# Designing a minibinder against Gin, a bacterial inhibitor of sigma-G

Target, the sigma-G inhibitor Gin: MRINCVICGKEDLDKDAIGINKKLLGIDITNYYCMECLAAYLGCTVQELFDKIQDFKDEGCTLFK

Starting binder: NNNFYFFVEQQSQPVREAYRMILVIAKNMKGEALKKALSNLRKAISKFSKEDLEILAEIVEYMIEEAEGRDEERAEKLKEILETVREVIKEQ

All structures and changes in binding described here come from computer prediction, and none was measured at the bench.

## Round 1: N28M and K36L

Binder N28, in helix 2, rests against target A40, while K36, in helix 3, lies along target C8 and hydrogen bonds to its backbone. Replacing both is predicted to weaken binding sharply, and the model finds no reliable placement for the variant. Leucine cannot donate lysine's side-chain hydrogen bond, which may be part of the cost, though the methionine could also be responsible.

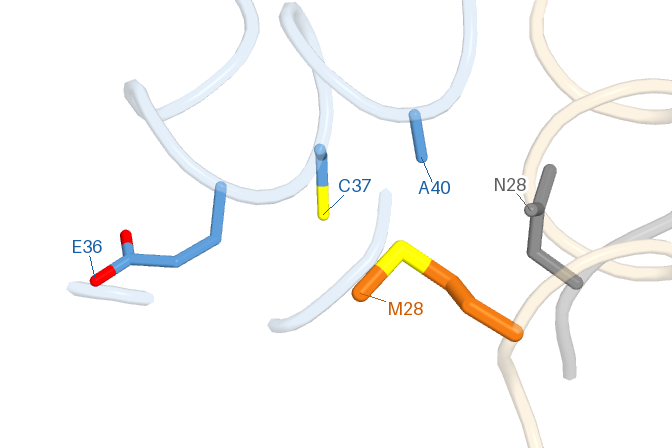
N28M beside target E36, C37 and A40, with the old side chain gray, the new one orange and target residues blue, as in all the close-ups. Each close-up shows one of several predicted models, with close polar atoms joined by dashes; the text goes by what most predictions agree on, which may be fewer bonds.

## Round 2: M21V and N28H

The binder's M21 contacts target V6 and I7, and its backbone hydrogen bonds to target Y33. N28 sits against target A40. Predicted affinity decreases steeply with this pair, leaving no trustworthy pose. Valine is shorter than methionine and less suited to a helix, so it may fill this hydrophobic spot poorly.

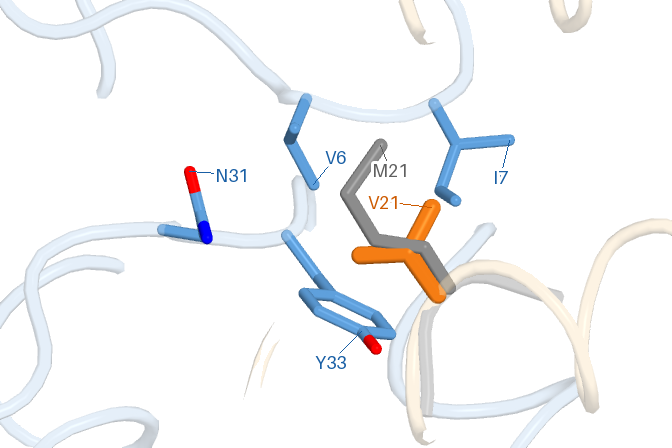
M21V with target V6, I7, N31 and Y33.

## Round 3: R20P and A37G

In helix 2, binder R20 lies against target L25, Y33 and Y41. Binder A37, in helix 3, only grazes target I7. By the model, the variant is far less likely to bind, and its position on the target is uncertain. Proline lacks the backbone NH that a helix needs and glycine makes a helix more flexible, so both contacting helices may suffer.

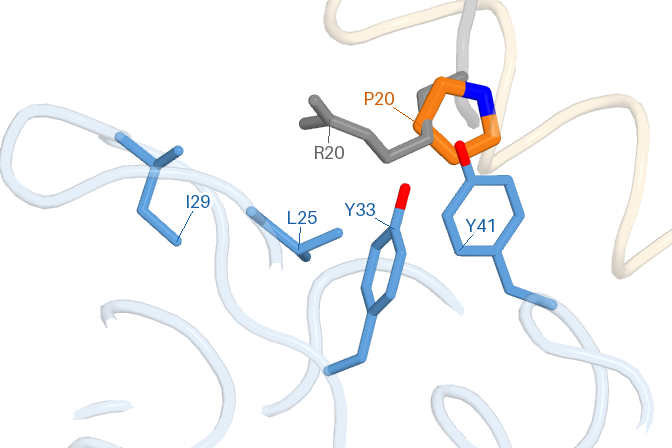
R20P with target L25, I29, Y33 and Y41.

## Round 4: K36V and N40H

Binder K36 and N40 hydrogen bond to the backbone of a target loop, at C8 and I7 respectively, and K36 also leans on C8. The modelled interaction gets weaker, so the starting design remains the current lead.

H40 keeps the bond to I7 and adds contact with C8, and binder L23 now meets target Y41. V36, however, only brushes I7 and C8 and makes no hydrogen bond. Losing that polar anchor is a plausible explanation.

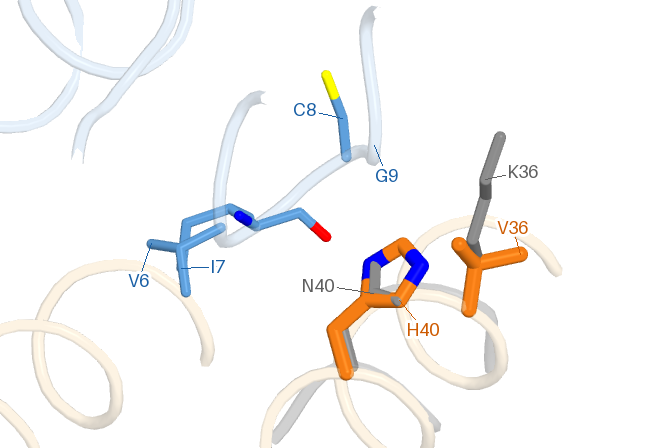
N40H and K36V along target V6, I7, C8 and G9.

## Round 5: A37P and N40H

Binder A37 has only a faint contact with target I7, whose backbone hydrogen bonds to binder N40. The modelled interface deteriorates badly, and no dependable pose emerges. Histidine kept that bond in round 4, so suspicion falls more on the proline, which could kink helix 3 where it faces the target.

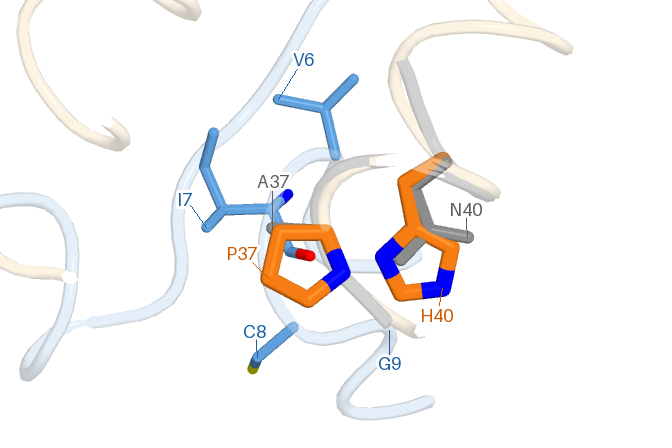
N40H and A37P, overlaid on the earlier design's pose, near target V6, I7, C8 and G9.

## Round 6: Q13W and E17L

Binder Q13 hydrogen bonds to the backbone of target D28. One helical turn along, E17 touches target I29 and hydrogen bonds to T30 and N31, including their backbones. The result is a large decrease in predicted affinity, with no convincing complex. Exposed backbone needs polar partners, and a leucine and a bulky tryptophan probably cannot reproduce this network.

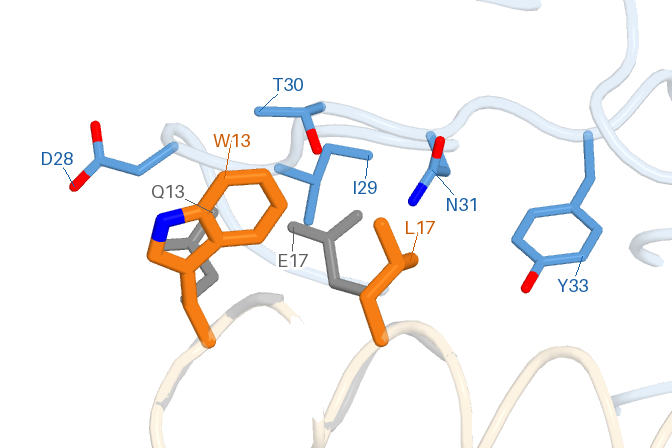
E17L and Q13W, overlaid on the earlier design's pose, beside target D28, I29, T30, N31 and Y33.

## Round 7: A44V and R70E

Binder A44, in helix 3, just reaches target V6, and R70 sits in a binder loop with no consistent target contact. Together the substitutions are predicted to strengthen binding, and this variant becomes the current lead.

V44 lightly touches target V6 and N31, while E70 stays clear. Valine may fill a little space at the edge of the interface, but such faint contacts explain little, and the charge reversal could matter indirectly.

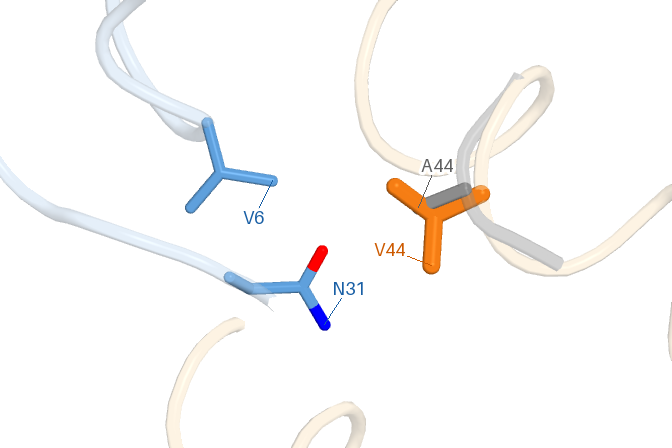
A44V next to target V6 and N31.

## Round 8: Q13R and A37M

In the current lead, binder Q13 bonds to the backbone of target D28, and A37 skims target I7. This variant is much less likely to bind, by the model, which cannot settle on a pose. Both new side chains are longer. Methionine may crowd I7, or arginine may disturb the fit around D28.

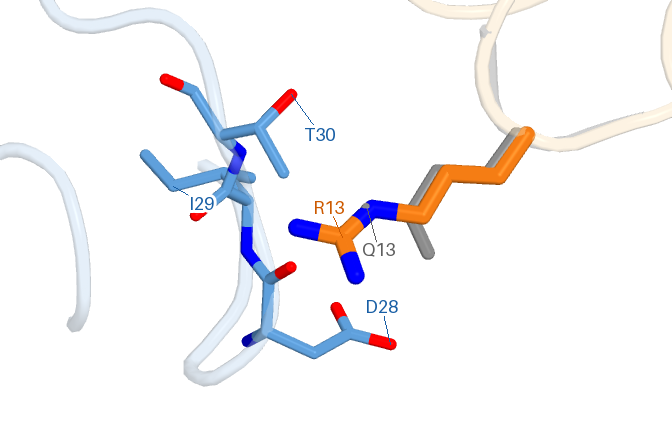
Q13R, overlaid on the earlier design's pose, with target D28, I29 and T30.

## Round 9: R20W and M21F

These binder neighbours cover much of the hydrophobic site, R20 against target L25, Y33 and Y41, and M21 against V6 and I7 with a backbone bond to Y33. The modelled interaction gets far weaker, and the variant cannot be placed with confidence. Two rigid rings may fail to follow a surface that flexible side chains can mould to.

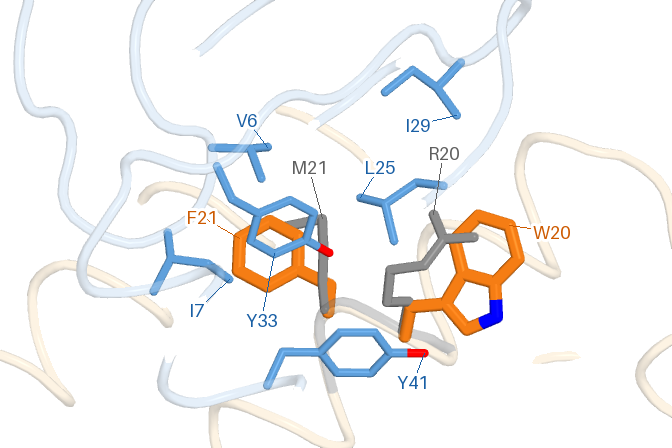
R20W and M21F, overlaid on the earlier design's pose, among target V6, I7, L25, I29, Y33 and Y41.

## Round 10: I22V and N28K

Both positions are in the binder's helix 2, where I22 makes no lasting target contact and N28 touches target A40. Predicted affinity increases, and the pair is carried forward.

K28 stretches across target E36, C37 and A40, while V22 remains out of contact. Binder K27 now touches A40 and bonds to its backbone, and binder A37 settles against target I7. Lysine's reach, and perhaps its positive charge near E36, could suit this target helix, although an indirect effect of V22 is possible.

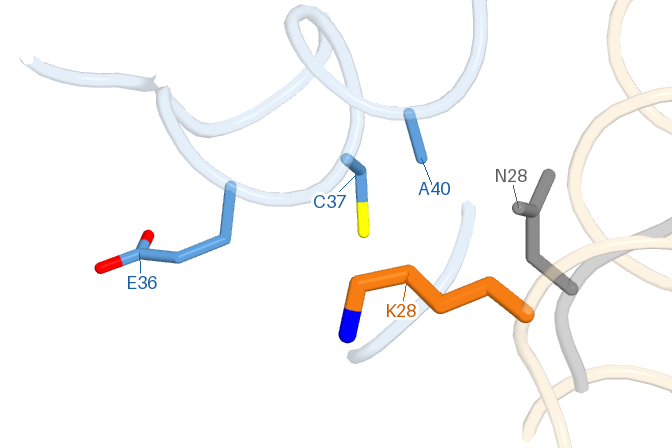
N28K against target E36, C37 and A40.

## Round 11: R20P and V44F

Binder R20 spans target L25, Y33 and Y41, and V44 lightly touches target V6 and N31. These substitutions are predicted to weaken binding greatly.

F44 sits more firmly on V6 and N31, and binder V24 gains contact with target A40. P20 keeps the two tyrosines but loses L25. Binder Q13 loses its bond to target D28, and E17 loses both its I29 contact and its bond to the T30 backbone. A distorted helix or a wedged phenylalanine could be prying this end away.

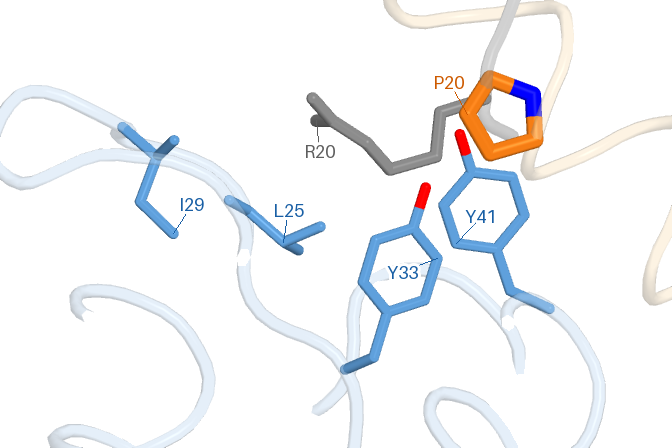
R20P among target L25, I29, Y33 and Y41.

## Round 12: R20Y and K36E

Binder R20 again starts on target L25, Y33 and Y41, while K36 now only grazes target C8 and G9. The modelled interface deteriorates severely, with no credible pose to inspect. Tyrosine lacks arginine's flexibility and charge, and glutamate cannot donate a hydrogen bond to the loop's carbonyls. Either might explain the result.

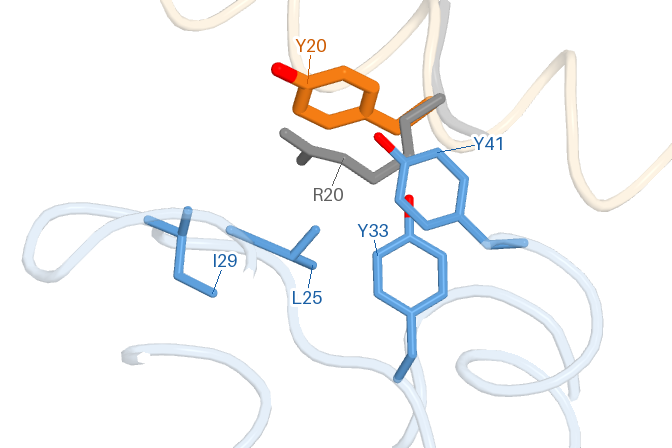
R20Y with target L25, I29, Y33 and Y41.

## Round 13: L23V and F48Y

Binder L23, in helix 2, touches target Y41, and F48 lies in a loop without regular target contact. The variant is more likely to bind, by the model, and takes over as the current lead.

V23 still meets Y41, and Y48 stays off the target. Binder K36 regains its bond to the backbone of target C8, while three contacts disappear: binder R20 with Y33, K27 with A40 (their hydrogen bond remains) and A37 with I7. The smaller valine may let the binder reseat, but these mixed changes give no clear explanation.

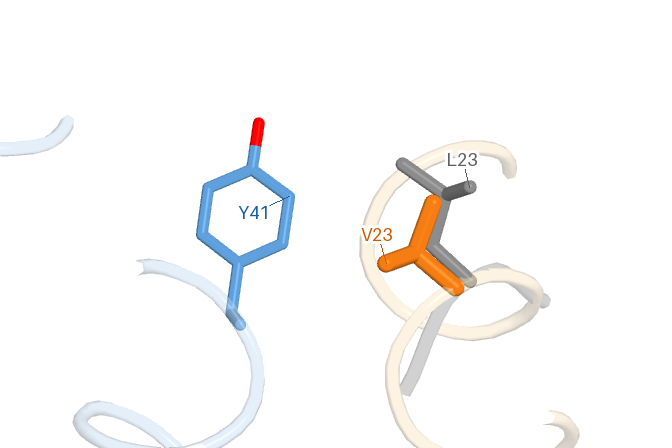
L23V beside target Y41.

## Round 14: E17Q and V24Y

Binder E17 touches target I29 and bonds to T30 and N31, while V24 nestles among target I7, Y33, C37 and Y41. Predicted affinity decreases drastically, and the model offers no reliable complex. Tyrosine is probably too large for such an enclosed position, and glutamine also removes the charge from the polar network.

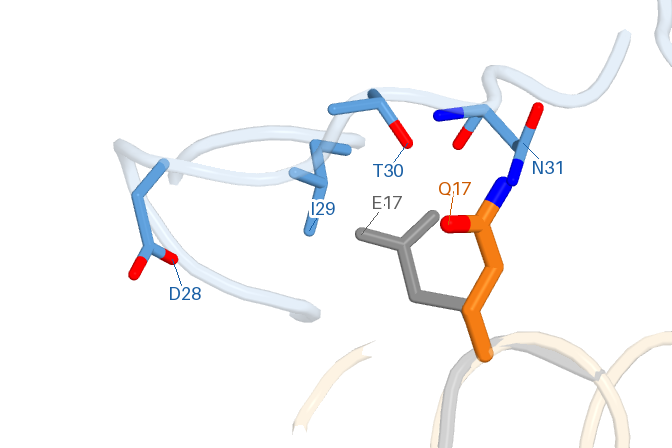
E17Q, overlaid on the earlier design's pose, near target D28, I29, T30 and N31.

## Round 15: Q13R and Y19M

Binder Q13 bonds to the backbone of target D28, and Y19 makes glancing contact with target Y41. The modelled interaction gets much weaker.

R13 keeps the backbone bond and even adds a salt bridge to D28, while M19 loses steady contact. Binder E17, however, gives up its contact with target I29 and its bond to the N31 backbone. The new salt bridge may come at the expense of the neighbouring network.

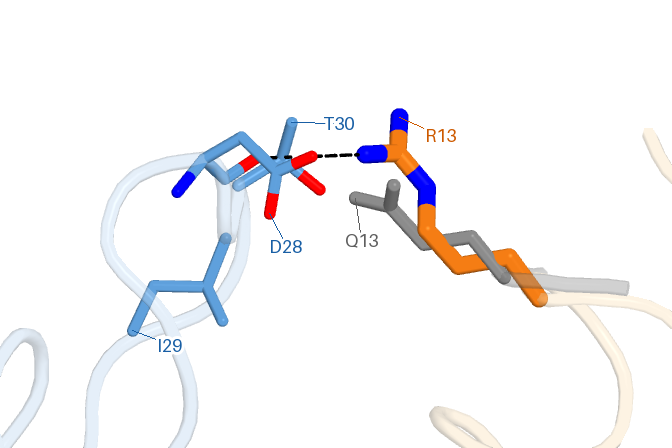
Q13R beside target D28, I29 and T30.

## Round 16: E17Q and K28R

Binder E17 holds the target's I29 to N31 stretch, and K28 covers target E36, C37 and A40. Though chemically conservative, the pair is predicted to weaken binding by a wide margin.

Q17 merely touches N31, with no hydrogen bonds, and R28 loses A40. The bonds from binder Q13 to target D28 and from M21 to Y33 vanish, as does V24's contact with Y33. Glutamate's two accepting oxygens may be needed here, since glutamine trades one for a donor.

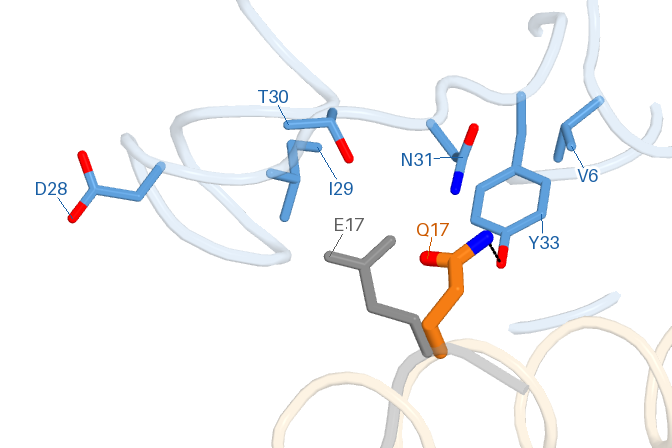
E17Q with target V6, D28, I29, T30, N31 and Y33.

## Round 17: R20F and N40Q

In the current lead, binder R20 touches target L25 and Y41 and bonds to the L25 backbone, while N40 bonds to the backbone of target I7. By the model, binding becomes far less likely.

F20 contacts target I7, Y33, L38 and Y41 but leaves L25, and Q40 bonds to the V6 backbone instead. Binder E17 gains contact with N31 and a bond to Y33, yet loses I29 and the T30 backbone, and Q13 releases D28. The extra hydrophobic contact seems to come with a shift that breaks polar anchors.

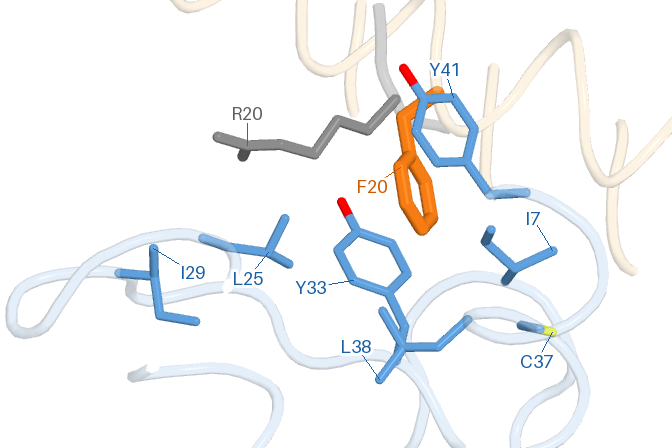
R20F among target I7, L25, I29, Y33, C37, L38 and Y41.

## Round 18: R20P and K28Y

Binder R20 bridges target L25 and Y41, and K28 lies across target E36, C37 and A40. The modelled interface deteriorates markedly.

P20 retains only Y41, and Y28 only A40. Also gone are a bond from binder E17 to target N31, V24's contact with Y33 and K27's bond to A40. Neither replacement seems able to match the reach of a long, flexible side chain.

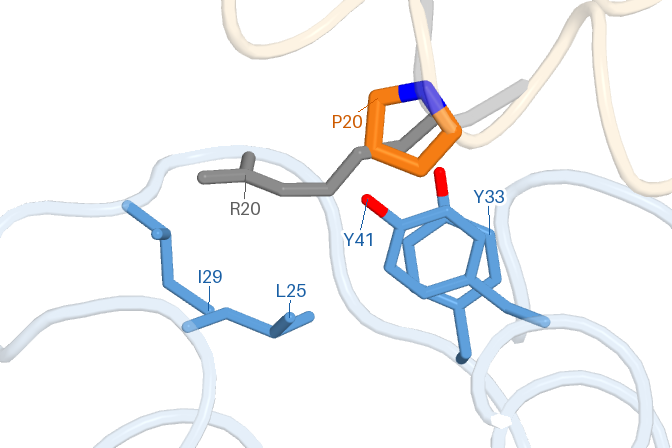
R20P near target L25, I29, Y33 and Y41.

## Round 19: M21A and A37G

Binder M21 covers target V6 and I7 and bonds through its backbone to Y33, while A37 lightly touches I7. Trimming both brings a large decrease in predicted affinity.

A21 keeps I7 and the backbone bond but loses V6, and binder V24 loses I7. G37 still grazes I7. Binder R20 and M29 gain contacts with target Y33 and C8 respectively, and K27 bonds to the Y41 backbone. These apparently cannot offset a thinner hydrophobic centre or a more flexible helix 3.

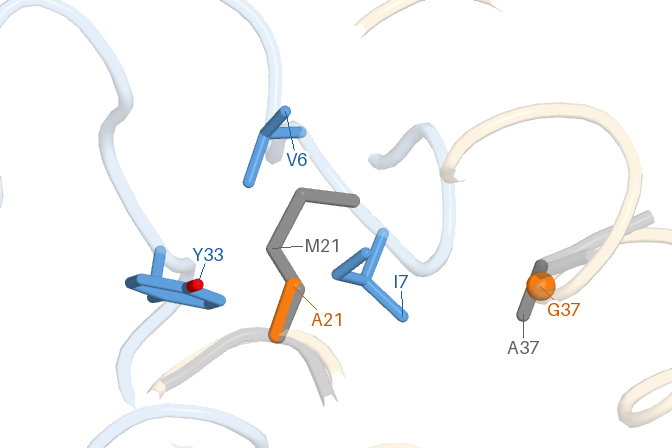
M21A and A37G with target V6, I7 and Y33.

## What this target wants from a binder

The best design comes from round 13 and carries I22V, L23V, N28K, A44V, F48Y and R70E. It has a confidently modelled interface and is predicted to bind much more strongly than the starting design.

Final binder: NNNFYFFVEQQSQPVREAYRMVVVIAKKMKGEALKKALSNLRKVISKYSKEDLEILAEIVEYMIEEAEGEDEERAEKLKEILETVREVIKEQ

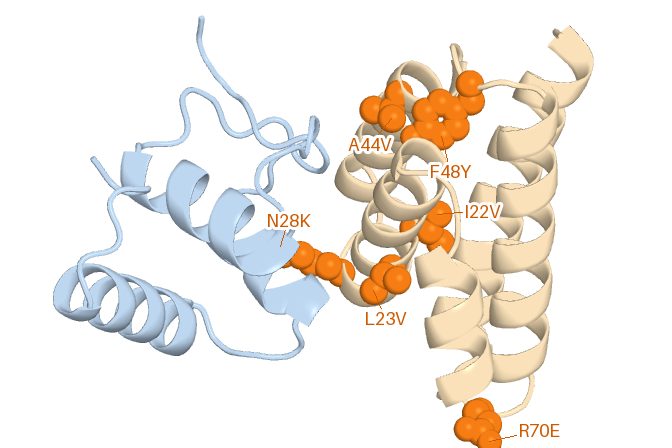
The final complex, with the target pale blue, the binder pale orange and side chains that differ from the start as orange spheres.

Substitutions were always made in pairs, so preferences at single positions are inferences. The predictions favor a hydrophobic centre on helix 2, with binder M21, V24, I25 and the adjoining M29 gathered around target I7, and V23 and V24 against target Y41. Methionine appears to suit position 21, and a compact side chain position 24.

Around that centre, the predictions favor polar side chains that bond to the target's backbone: binder Q13 to D28, E17 to T30 and N31, R20 to L25, K27 to A40, K36 to C8 and N40 to I7. Lysine is the preferred residue tried at binder position 28, where it spans target E36, C37 and A40.

They argue against proline or glycine in the contacting helices, aromatic rings at binder positions 20, 21, 24 or 28, and any of the tested replacements for Q13, E17, R20 or K36. The predicted gains come from changes at the rim or away from the interface that leave the centre and its polar anchors largely in place.